Biochemist: How does a nanobody grip a surface that mixes greasy side chains with lysines? It must cover the former without stranding the charges of the latter. Our example is the UPF0250 protein COA42_05480 from Gammaproteobacteria.

Target: MSEQTPPKIEFPCPDYLIKSMGVATDDYKQAVLAVMDKHAPGYDLDKVTVKPSRNGRFISVTVFIVATGLPQLQAIFDDLKKHPSTKMVL

Starting nanobody: EVQLVESGGGLVQAGGSLRLSCAASGFTIIGNLAYWYRQAPGKEREWVAAINELGFTEYADSVKGRFTISRDNSKNTVYLQMNSLKPEDTAVYYCNVEEYDSDGKGEDYWGQGTQVTVSS

This is the structural model for those sequences.
């Protein structure tokens, strides 16, 4: 039984959303996708979206993965946050 | 009908606290990303805080350590606890929820905003 009160997610969770926002550079999208290749290979490339901020200084990369558990998600978040251009990971 | 309604804004002296609420109706916030934005007169709307499905949070540098976003899925509500308020925090605060469909297409829902005014 979980002692937590956070949102309940059943694993494996198909189409789990991860959004990573960072400084708008040519490399940032590829950096996010490299993390996904490492921890969630086989994610759907057709569902990857990139949206610039209104002023163009940031981009948001959205990816849908099959989430296998909290340890995988934590590893993804940790790797994304290590990148110096990352501003936010959700 | 889908609706987000913010409440809890008001006038407060610098150093004070306010708690904003954002109640969703017509859809569930469960499984969706939630955000707070703010807009001061004559300025662009700026992101303040975000919370994901697992409860992980992110904050703009200008509010980090002072503001806390949270969610209560049982009440279908997102909160923003604002402490140590400064005159620079004066703005209309907007709740935003992103809902994604099965094709991965996102749709944004926005509230009408709640005014926060911090006097010096």
């Amino acid at each position: 039984m979980s002692e937590q009160t956070p949102p309940k997610i059943e694993f494996p969770c198909p189409d789990y959303l991860i959004k990573s926002m960072g400084v708008a550079t040519d490399d940032y999208k590829q950096a996010v996708l490299a993390v996904m290749d490492k921890h969630a290979p086989g994610y759907d490339l057709d569902k990857v979206t990139v949206k610039p901020s209104r002023n163009g200084r940031f981009i948001s990369v959205t990816v849908f993965i099959v989430a296998t558990g909290l340890p995988q998600l934590q590893a993804i978040f940790d790797d994304l946050k290590k990148h110096p251009s990352t501003k936010m990971v959700l | 009908e889908v609706q987000l309604v913010e409440s809890g804004g008001g006038l407060v002296q610098a150093g004070g606290s306010l708690r904003l609420s954002c109640a969703a109706s017509g859809f569930t916030i469960i499984g969706n990303l939630a955000y707070w934005y703010r807009q001061a007169p004559g300025k662009e709307r700026e992101w303040v805080a975000a919370i994901n499905e697992l409860g992980f949070t992110e904050y703009a540098d200008s509010v980090k350590g002072r503001f806390t976003i949270s969610r209560d899925n049982s009440k279908n509500t997102v909160y923003l606890q604002m402490n140590s308020l400064k005159p620079e925090d004066t703005a209309v605060y907007y709740c935003n929820v992103e809902e994604y469909d099965s094709d991965g297409k996102g749709e944004d829902y926005w509230g009408q905003g709640t005014q926060v005014t911090v006097s010096s």

Structural biologist: Every structure and binding outcome here comes from computation, and none has been measured. Numbering runs sequentially along each chain, without an antibody scheme.

Initially, the binder's Leu33, Tyr35, Ala50 and Asn52 gather around the target's Leu90, on a strand. In CDR2, Leu54 and Phe56 reach a target helix, and Glu58 pairs with the target's Lys81. In CDR3, Glu98 pairs with the target's Lys19, and Tyr100 lies against nearby strand residues.

Biochemist: Mutations are always in the binder, and each round is compared with the parent sequence, the best so far. What about tyrosine 35 to valine in CDR1, with asparagine 52 to tyrosine in CDR2?

Structural biologist: Predicted binding is greatly reduced, and no reliable complex emerges. In the parent, both residues touch the target's Leu90, and Tyr35 hydrogen-bonds to its Lys19. Valine cannot make that bond, and tyrosine may crowd position 52.

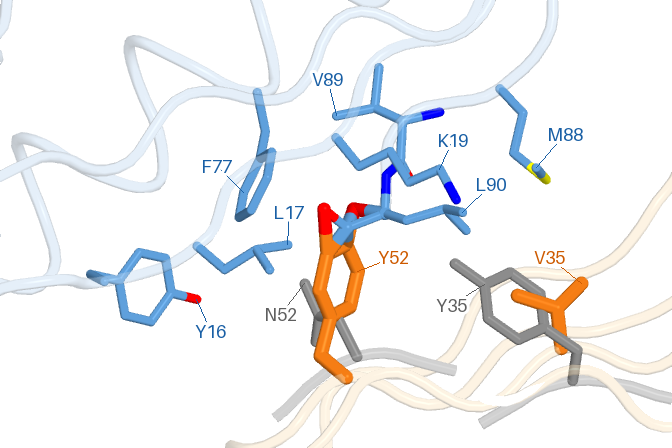
Positions 35 and 52 near target Lys19 and Leu90, with old side chains gray, new ones orange and target residues blue. Dashes in these pictures mark polar contacts in a single prediction; the text follows the consensus of the predictions, so the two can differ.

Biochemist: And tyrosine 35 to arginine, asparagine 52 to proline, aspartate 103 to phenylalanine and glycine 104 to glutamate?

Structural biologist: Predicted affinity is far lower, with the docking uncertain. Arginine could repel the target's Lys19, and proline could distort CDR2. Asp103 and Gly104, in CDR3, only graze the target in the parent.

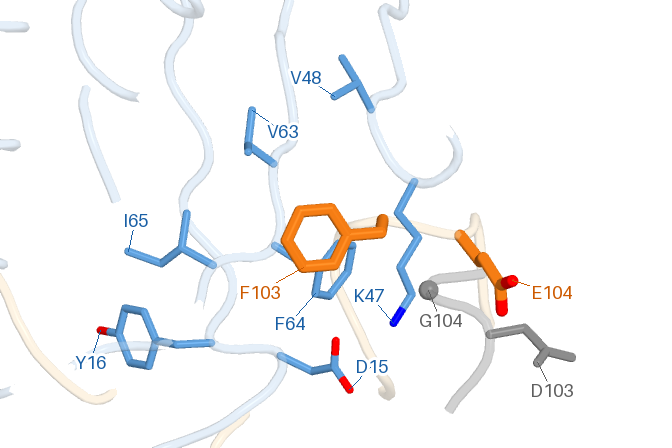
Phe103 and Glu104 overlaid on the parent's pose, near target Lys47 and Phe64.

Biochemist: Next, tyrosine 35 to leucine, glutamate 58 to glycine, aspartate 103 to asparagine and glycine 104 to arginine?

Structural biologist: These are predicted to be severely damaging, leaving no dependable placement. Glu58 forms a salt bridge with the target's Lys81, packs against its Met88 and hydrogen-bonds to its Val89 backbone. Glycine has no side chain for these jobs, though the other mutations may share the blame.

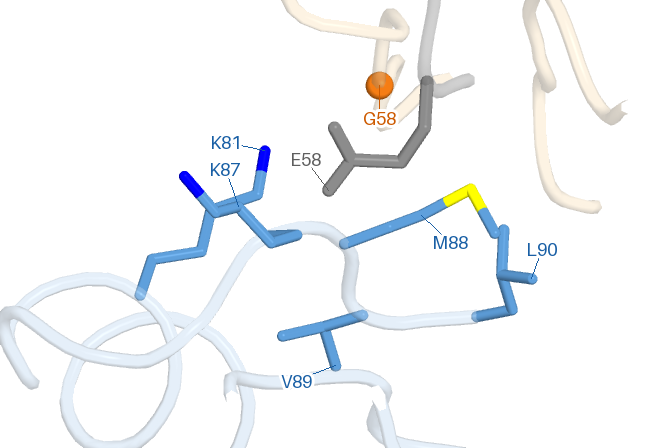
Glutamate 58 to glycine, near target Lys81, Met88 and Val89.

Biochemist: What of glutamate 58 to aspartate with tyrosine 100 to phenylalanine?

Structural biologist: Predicted binding is improved, so this becomes the parent sequence. The shorter acid keeps the glutamate's contacts, while Phe100 retains the target's Leu17 and Thr62 but loses its Phe64. The binder's Tyr35 trades target Lys19 and Leu90 for Met88, and framework Glu44 engages the target's Asn55 and Arg57. Neither mutation can be credited alone.

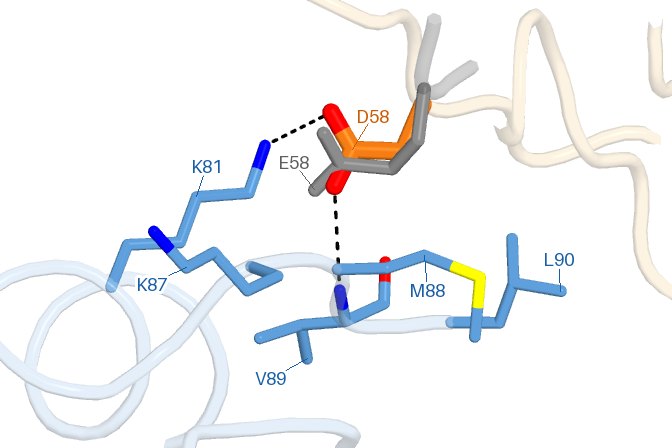
Glutamate 58 to aspartate, near target Lys81, Met88 and Val89.

Biochemist: Then tyrosine 35 to glutamine, leucine 54 to tryptophan, glutamate 98 to aspartate and glycine 104 to glutamate?

Structural biologist: Predicted affinity is much lower, and the model cannot settle the complex. Tryptophan may not fit Leu54's place against the target's Pro7, Ile9 and Tyr16. Aspartate may fall short of the target's Lys19 and Lys51, which Glu98 now reaches.

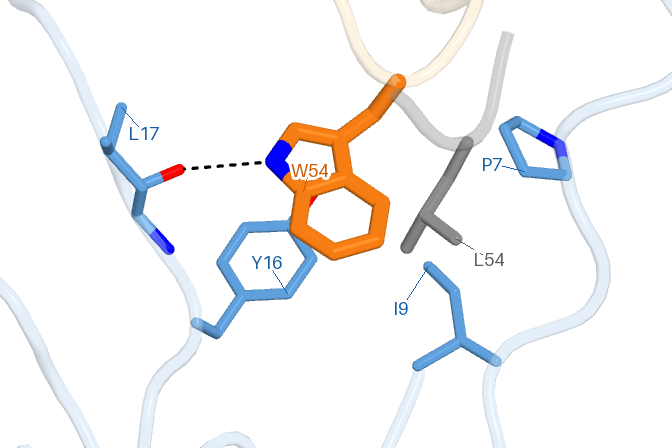
Leucine 54 to tryptophan, near target Pro7, Ile9 and Tyr16.

Biochemist: How about glycine 55 to leucine and glycine 106 to tyrosine?

Structural biologist: Predicted binding is sharply reduced. Position 55, previously without a steady partner, meets the target's Gln4 and Pro6, and Tyr106 replaces a backbone hydrogen bond to its Lys51 with packing. The binder shifts, and its Glu98 loses that lysine. Added contacts need not help; CDR2 may depend on glycine's flexibility.

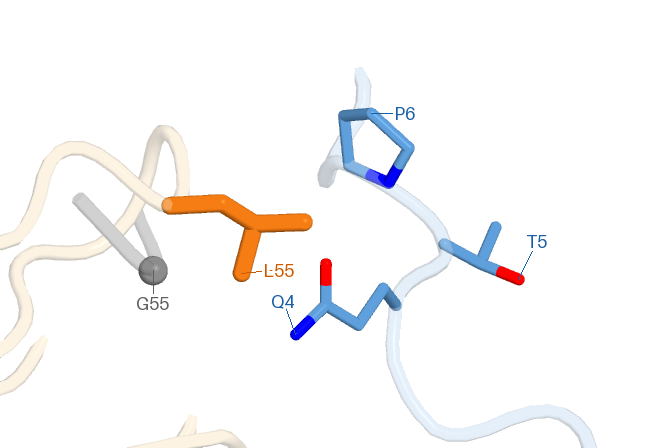
Glycine 55 to leucine, near target Gln4 and Pro6.

Biochemist: And isoleucine 51 to valine with aspartate 58 to glutamine, both in CDR2?

Structural biologist: The pair is predicted to be damaging. Position 51 only brushes the target's Leu90 either way. Neutral Gln58 keeps the target's Met88 but loses the Lys81 salt bridge and Val89 hydrogen bond, the likelier cause.

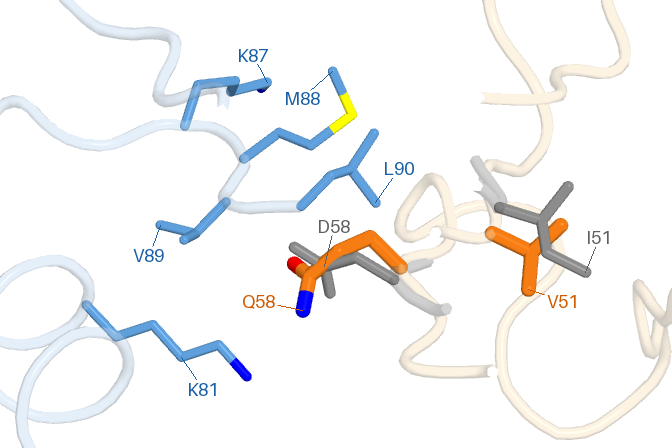
Val51 and Gln58, with target Lys81, Met88, Val89 and Leu90.

Biochemist: Take leucine 33 to tyrosine, tyrosine 35 to phenylalanine, aspartate 58 to glycine and glycine 104 to serine.

Structural biologist: Predicted affinity is far lower, with no trustworthy arrangement. A ring may crowd Leu33's spot against the target's Leu17, Lys19 and Leu90, while the acid at 58 disappears again.

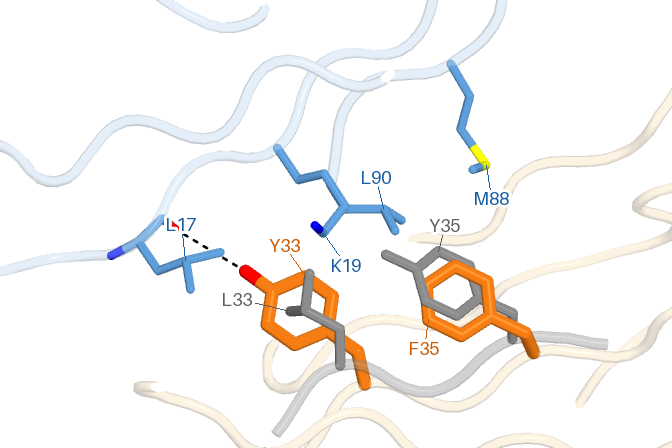
Leucine 33 to tyrosine and tyrosine 35 to phenylalanine, near target Leu17, Lys19, Met88 and Leu90.

Biochemist: What about phenylalanine 56 to leucine with glycine 106 to asparagine?

Structural biologist: Predicted binding is reduced. Position 56 moves from the target's Pro7 to its Phe77. Asn106 loses glycine's backbone bond to the target's Lys51, and the binder's Glu98 also lets go of that lysine. Leucine may cover this greasy region less well than a ring.

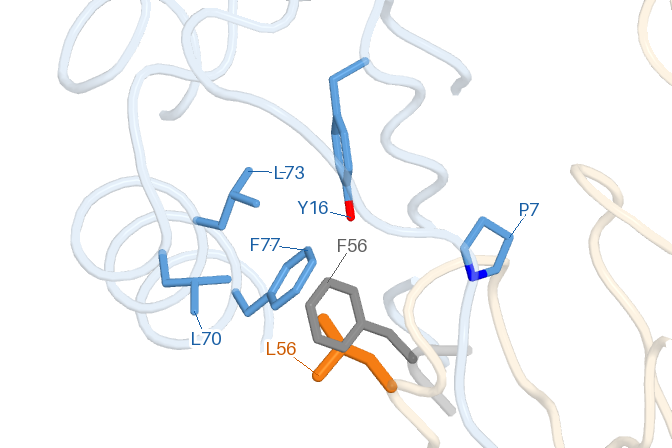
Phenylalanine 56 to leucine, near target Pro7 and Phe77.

Biochemist: And aspartate 58 to asparagine with phenylalanine 100 to leucine?

Structural biologist: Predicted affinity is lower. Asn58 preserves the bond to the target's Val89 but cannot form the Lys81 salt bridge. Leu100 keeps the target's Leu17 and drops its Thr62. The binder shifts, also breaking salt bridges from its Glu44 and Glu98, so the lost charge is only one suspect.

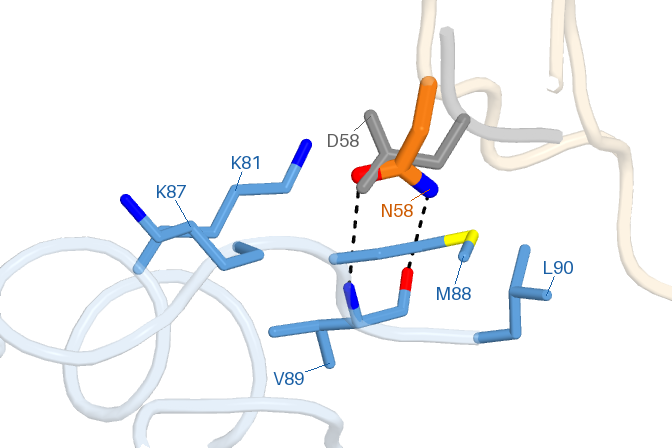
Aspartate 58 to asparagine, near target Lys81, Met88 and Val89.

Biochemist: Next, asparagine 52 to glutamate with glutamate 107 to tryptophan?

Structural biologist: These are predicted to be highly damaging, and the binding mode becomes unclear. Asn52 hydrogen-bonds to the target's Tyr16 and rests on its Leu90, where burying a charge could be costly. Glu107, in CDR3, hardly reaches the target's Lys51.

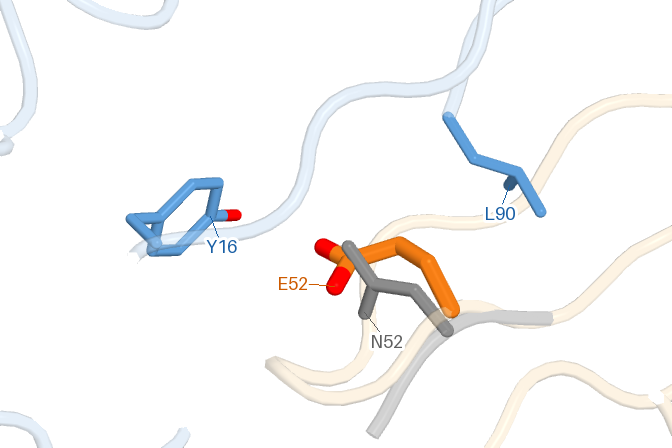
Asparagine 52 to glutamate, overlaid on the parent's pose near target Tyr16 and Leu90.

Biochemist: Consider alanine 50 to valine, glycine 55 to alanine, phenylalanine 56 to glutamine and aspartate 58 to alanine.

Structural biologist: Predicted binding is drastically reduced, without a credible docking. Ala50 sits against the target's Met88 and Leu90, perhaps with no room for valine. CDR2 also loses a ring and the acid at 58.

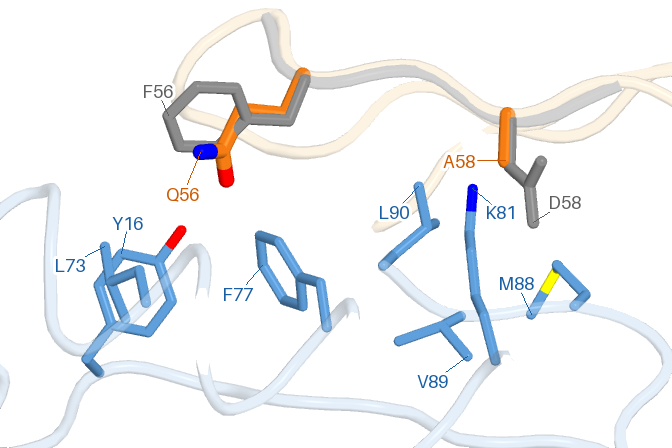
Gln56 and Ala58 overlaid on the parent's pose, near target Phe77, Lys81 and Met88.

Biochemist: And leucine 54 to valine, glycine 55 to glutamate, phenylalanine 56 to methionine and glycine 104 to serine?

Structural biologist: Predicted affinity is much lower, and the binder's position is unresolved. Leu54 and Phe56 both cover the target's Pro7. Reshaping them and the glycine between may spoil that hydrophobic fit.

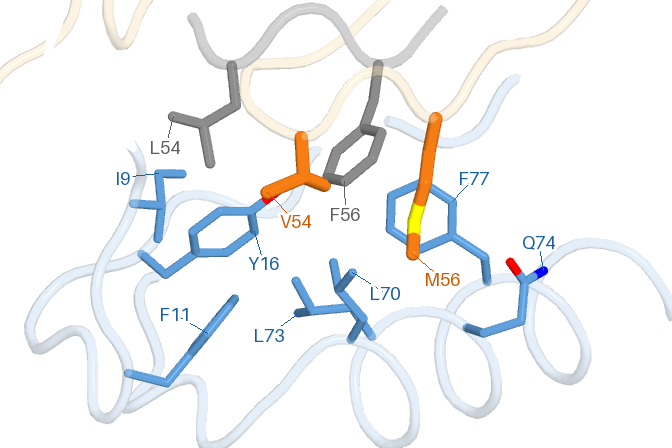
Val54 and Met56, near target Ile9, Tyr16, Leu73 and Phe77.

Biochemist: What of tyrosine 35 to tryptophan with asparagine 52 to tryptophan?

Structural biologist: The combination is predicted to be very damaging, yielding no convincing complex. The original residues lie against the target's Met88 and Leu90, respectively, where such bulky rings plausibly hold the surfaces apart.

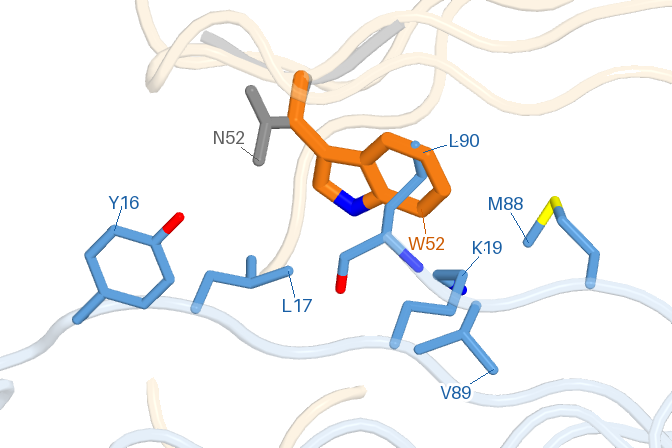
Asparagine 52 to tryptophan, overlaid on the parent's pose near target Tyr16 and Leu90.

Biochemist: Then alanine 34 to leucine, threonine 57 to serine, phenylalanine 100 to isoleucine and glycine 106 to tyrosine?

Structural biologist: Predicted binding is improved, giving a new parent sequence. Position 34, in CDR1, still has no steady partner, and 57 remains peripheral. Ile100 keeps the target's Leu17 but not its Thr62, and Tyr106 merely grazes its Lys51. The binder shifts, and its Tyr35 regains target Lys19 and Leu90, but the salt bridges to target Lys81 and Lys51 go. These contacts do not readily explain the gain. Tyr106 also appeared in a poorer variant, so context matters.

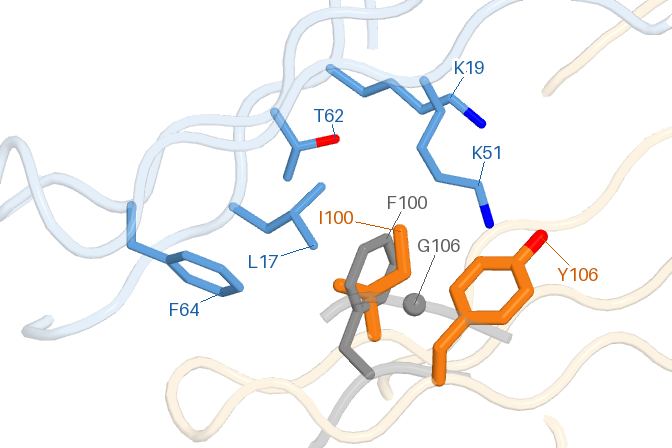
Phenylalanine 100 to isoleucine and glycine 106 to tyrosine, near target Leu17, Lys51 and Thr62.

Biochemist: How about leucine 54 to phenylalanine with serine 57 to lysine?

Structural biologist: This is predicted to be advantageous and becomes the parent sequence. Phe54 meets the target's Ile9 and Tyr16 as leucine did, perhaps covering them more fully, while Lys57 scarcely touches its Leu90. The binder's Phe56 moves from target Leu73 to Ile9, and Asp58 recovers the target's Lys81. Either mutation could contribute.

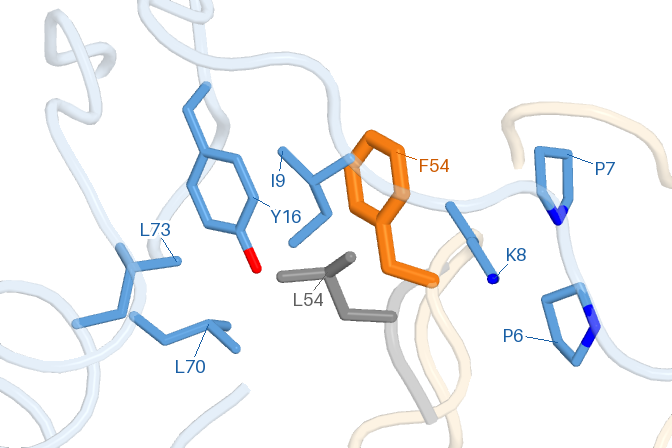
Leucine 54 to phenylalanine, near target Ile9 and Tyr16.

Biochemist: And leucine 33 to aspartate, asparagine 52 to tyrosine, lysine 57 to leucine and aspartate 58 to leucine?

Structural biologist: Predicted affinity is far lower, with no firm placement. Leucine cannot reproduce Asp58's polar bonds to the target's Lys81 and Val89, and tyrosine again brings bulk beside its Leu90.

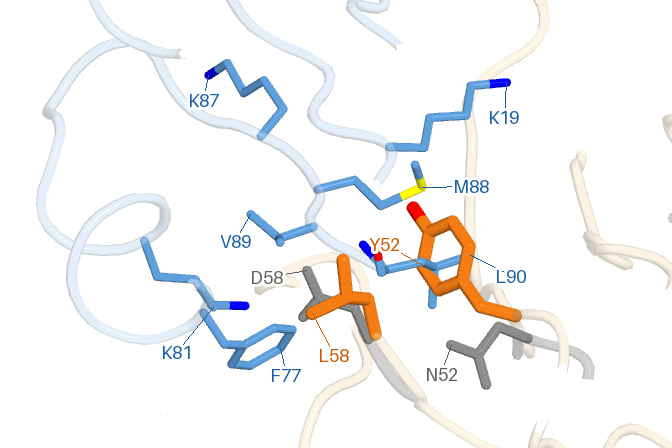
Tyr52 and Leu58 overlaid on the parent's pose, near target Lys81, Val89 and Leu90.

Biochemist: What about glycine 55 to arginine, phenylalanine 56 to valine, aspartate 58 to glutamine and tyrosine 106 to glutamine?

Structural biologist: Predicted binding is heavily reduced, and the geometry is doubtful. The mutations remove rings that lie on the target's Ile9 and Lys51, along with the charge facing its Lys81. Their separate costs are unknown.

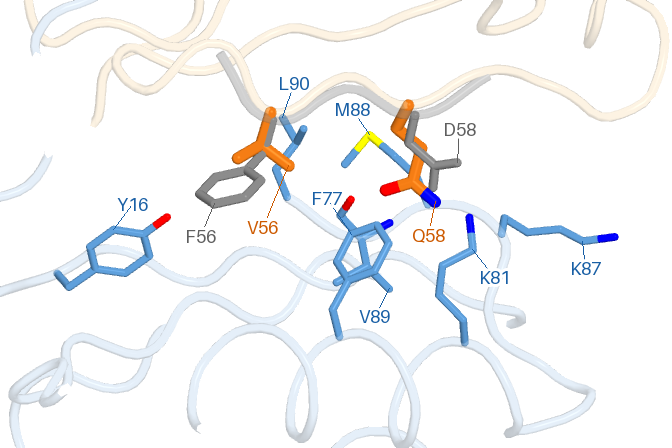
Val56 and Gln58 overlaid on the parent's pose, near target Tyr16, Phe77 and Lys81.

Biochemist: And phenylalanine 54 to leucine, glycine 55 to aspartate, glutamate 99 to aspartate and aspartate 101 to serine?

Structural biologist: Predicted affinity is lower. Leu54 keeps the target's Ile9 and Tyr16 and adds its Pro7, while positions 55, 99 and 101 make little or no contact. The binder shifts, pulling its Ala50, Phe56 and Tyr106 off target Met88, Ile9 and Lys51, respectively. Losing the ring or the glycine may reseat CDR2.

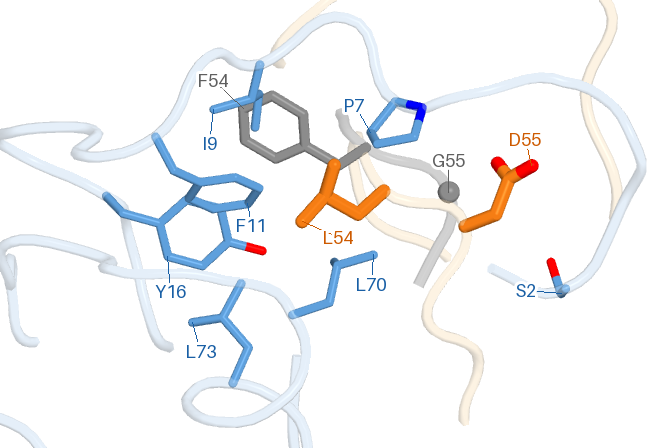
Phenylalanine 54 to leucine and glycine 55 to aspartate, near target Pro7, Ile9 and Tyr16.

Biochemist: Which design is best overall?

Structural biologist: The one carrying Leu34, Phe54, Lys57, Asp58, Ile100 and Tyr106. Its predicted binding is greatly improved over the start, with a confidently modelled interface.

Final nanobody: EVQLVESGGGLVQAGGSLRLSCAASGFTIIGNLLYWYRQAPGKEREWVAAINEFGFKDYADSVKGRFTISRDNSKNTVYLQMNSLKPEDTAVYYCNVEEIDSDGKYEDYWGQGTQVTVSS

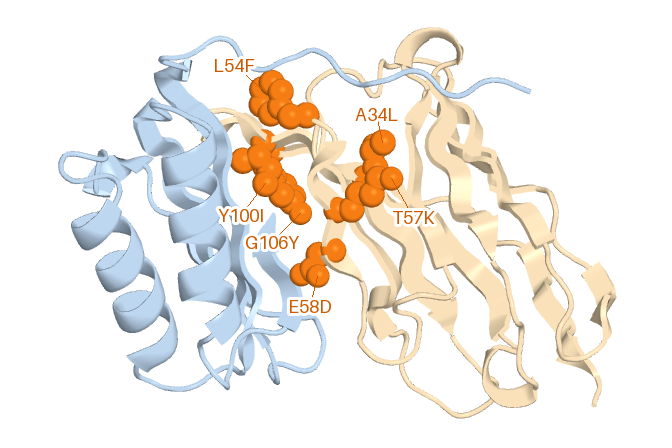
The final complex, with the target pale blue, the binder pale orange and side chains that differ from the start as orange spheres.

Biochemist: So what does this target want from a binder?

Structural biologist: The predictions favor a close fit over the target's Met88 and Leu90, supplied by the binder's Tyr35, Trp47 and compact Ala50 and Asn52. They favor phenylalanines at 54 and 56 against the target's Ile9, with glycine between them, and a hydrophobic residue at 100 over its Leu17 and Phe64. Acids complete the grip: the binder's Asp58 meets target Lys81 and the Val89 backbone, Glu98 meets target Lys19, and Glu44 meets target Arg57.

They argue against replacing Tyr35 or Gly55, adding bulk or charge at 52, and removing the acid at 58. Every variant doing so fares worse in the models, although each carries other mutations, so these warnings remain inferences.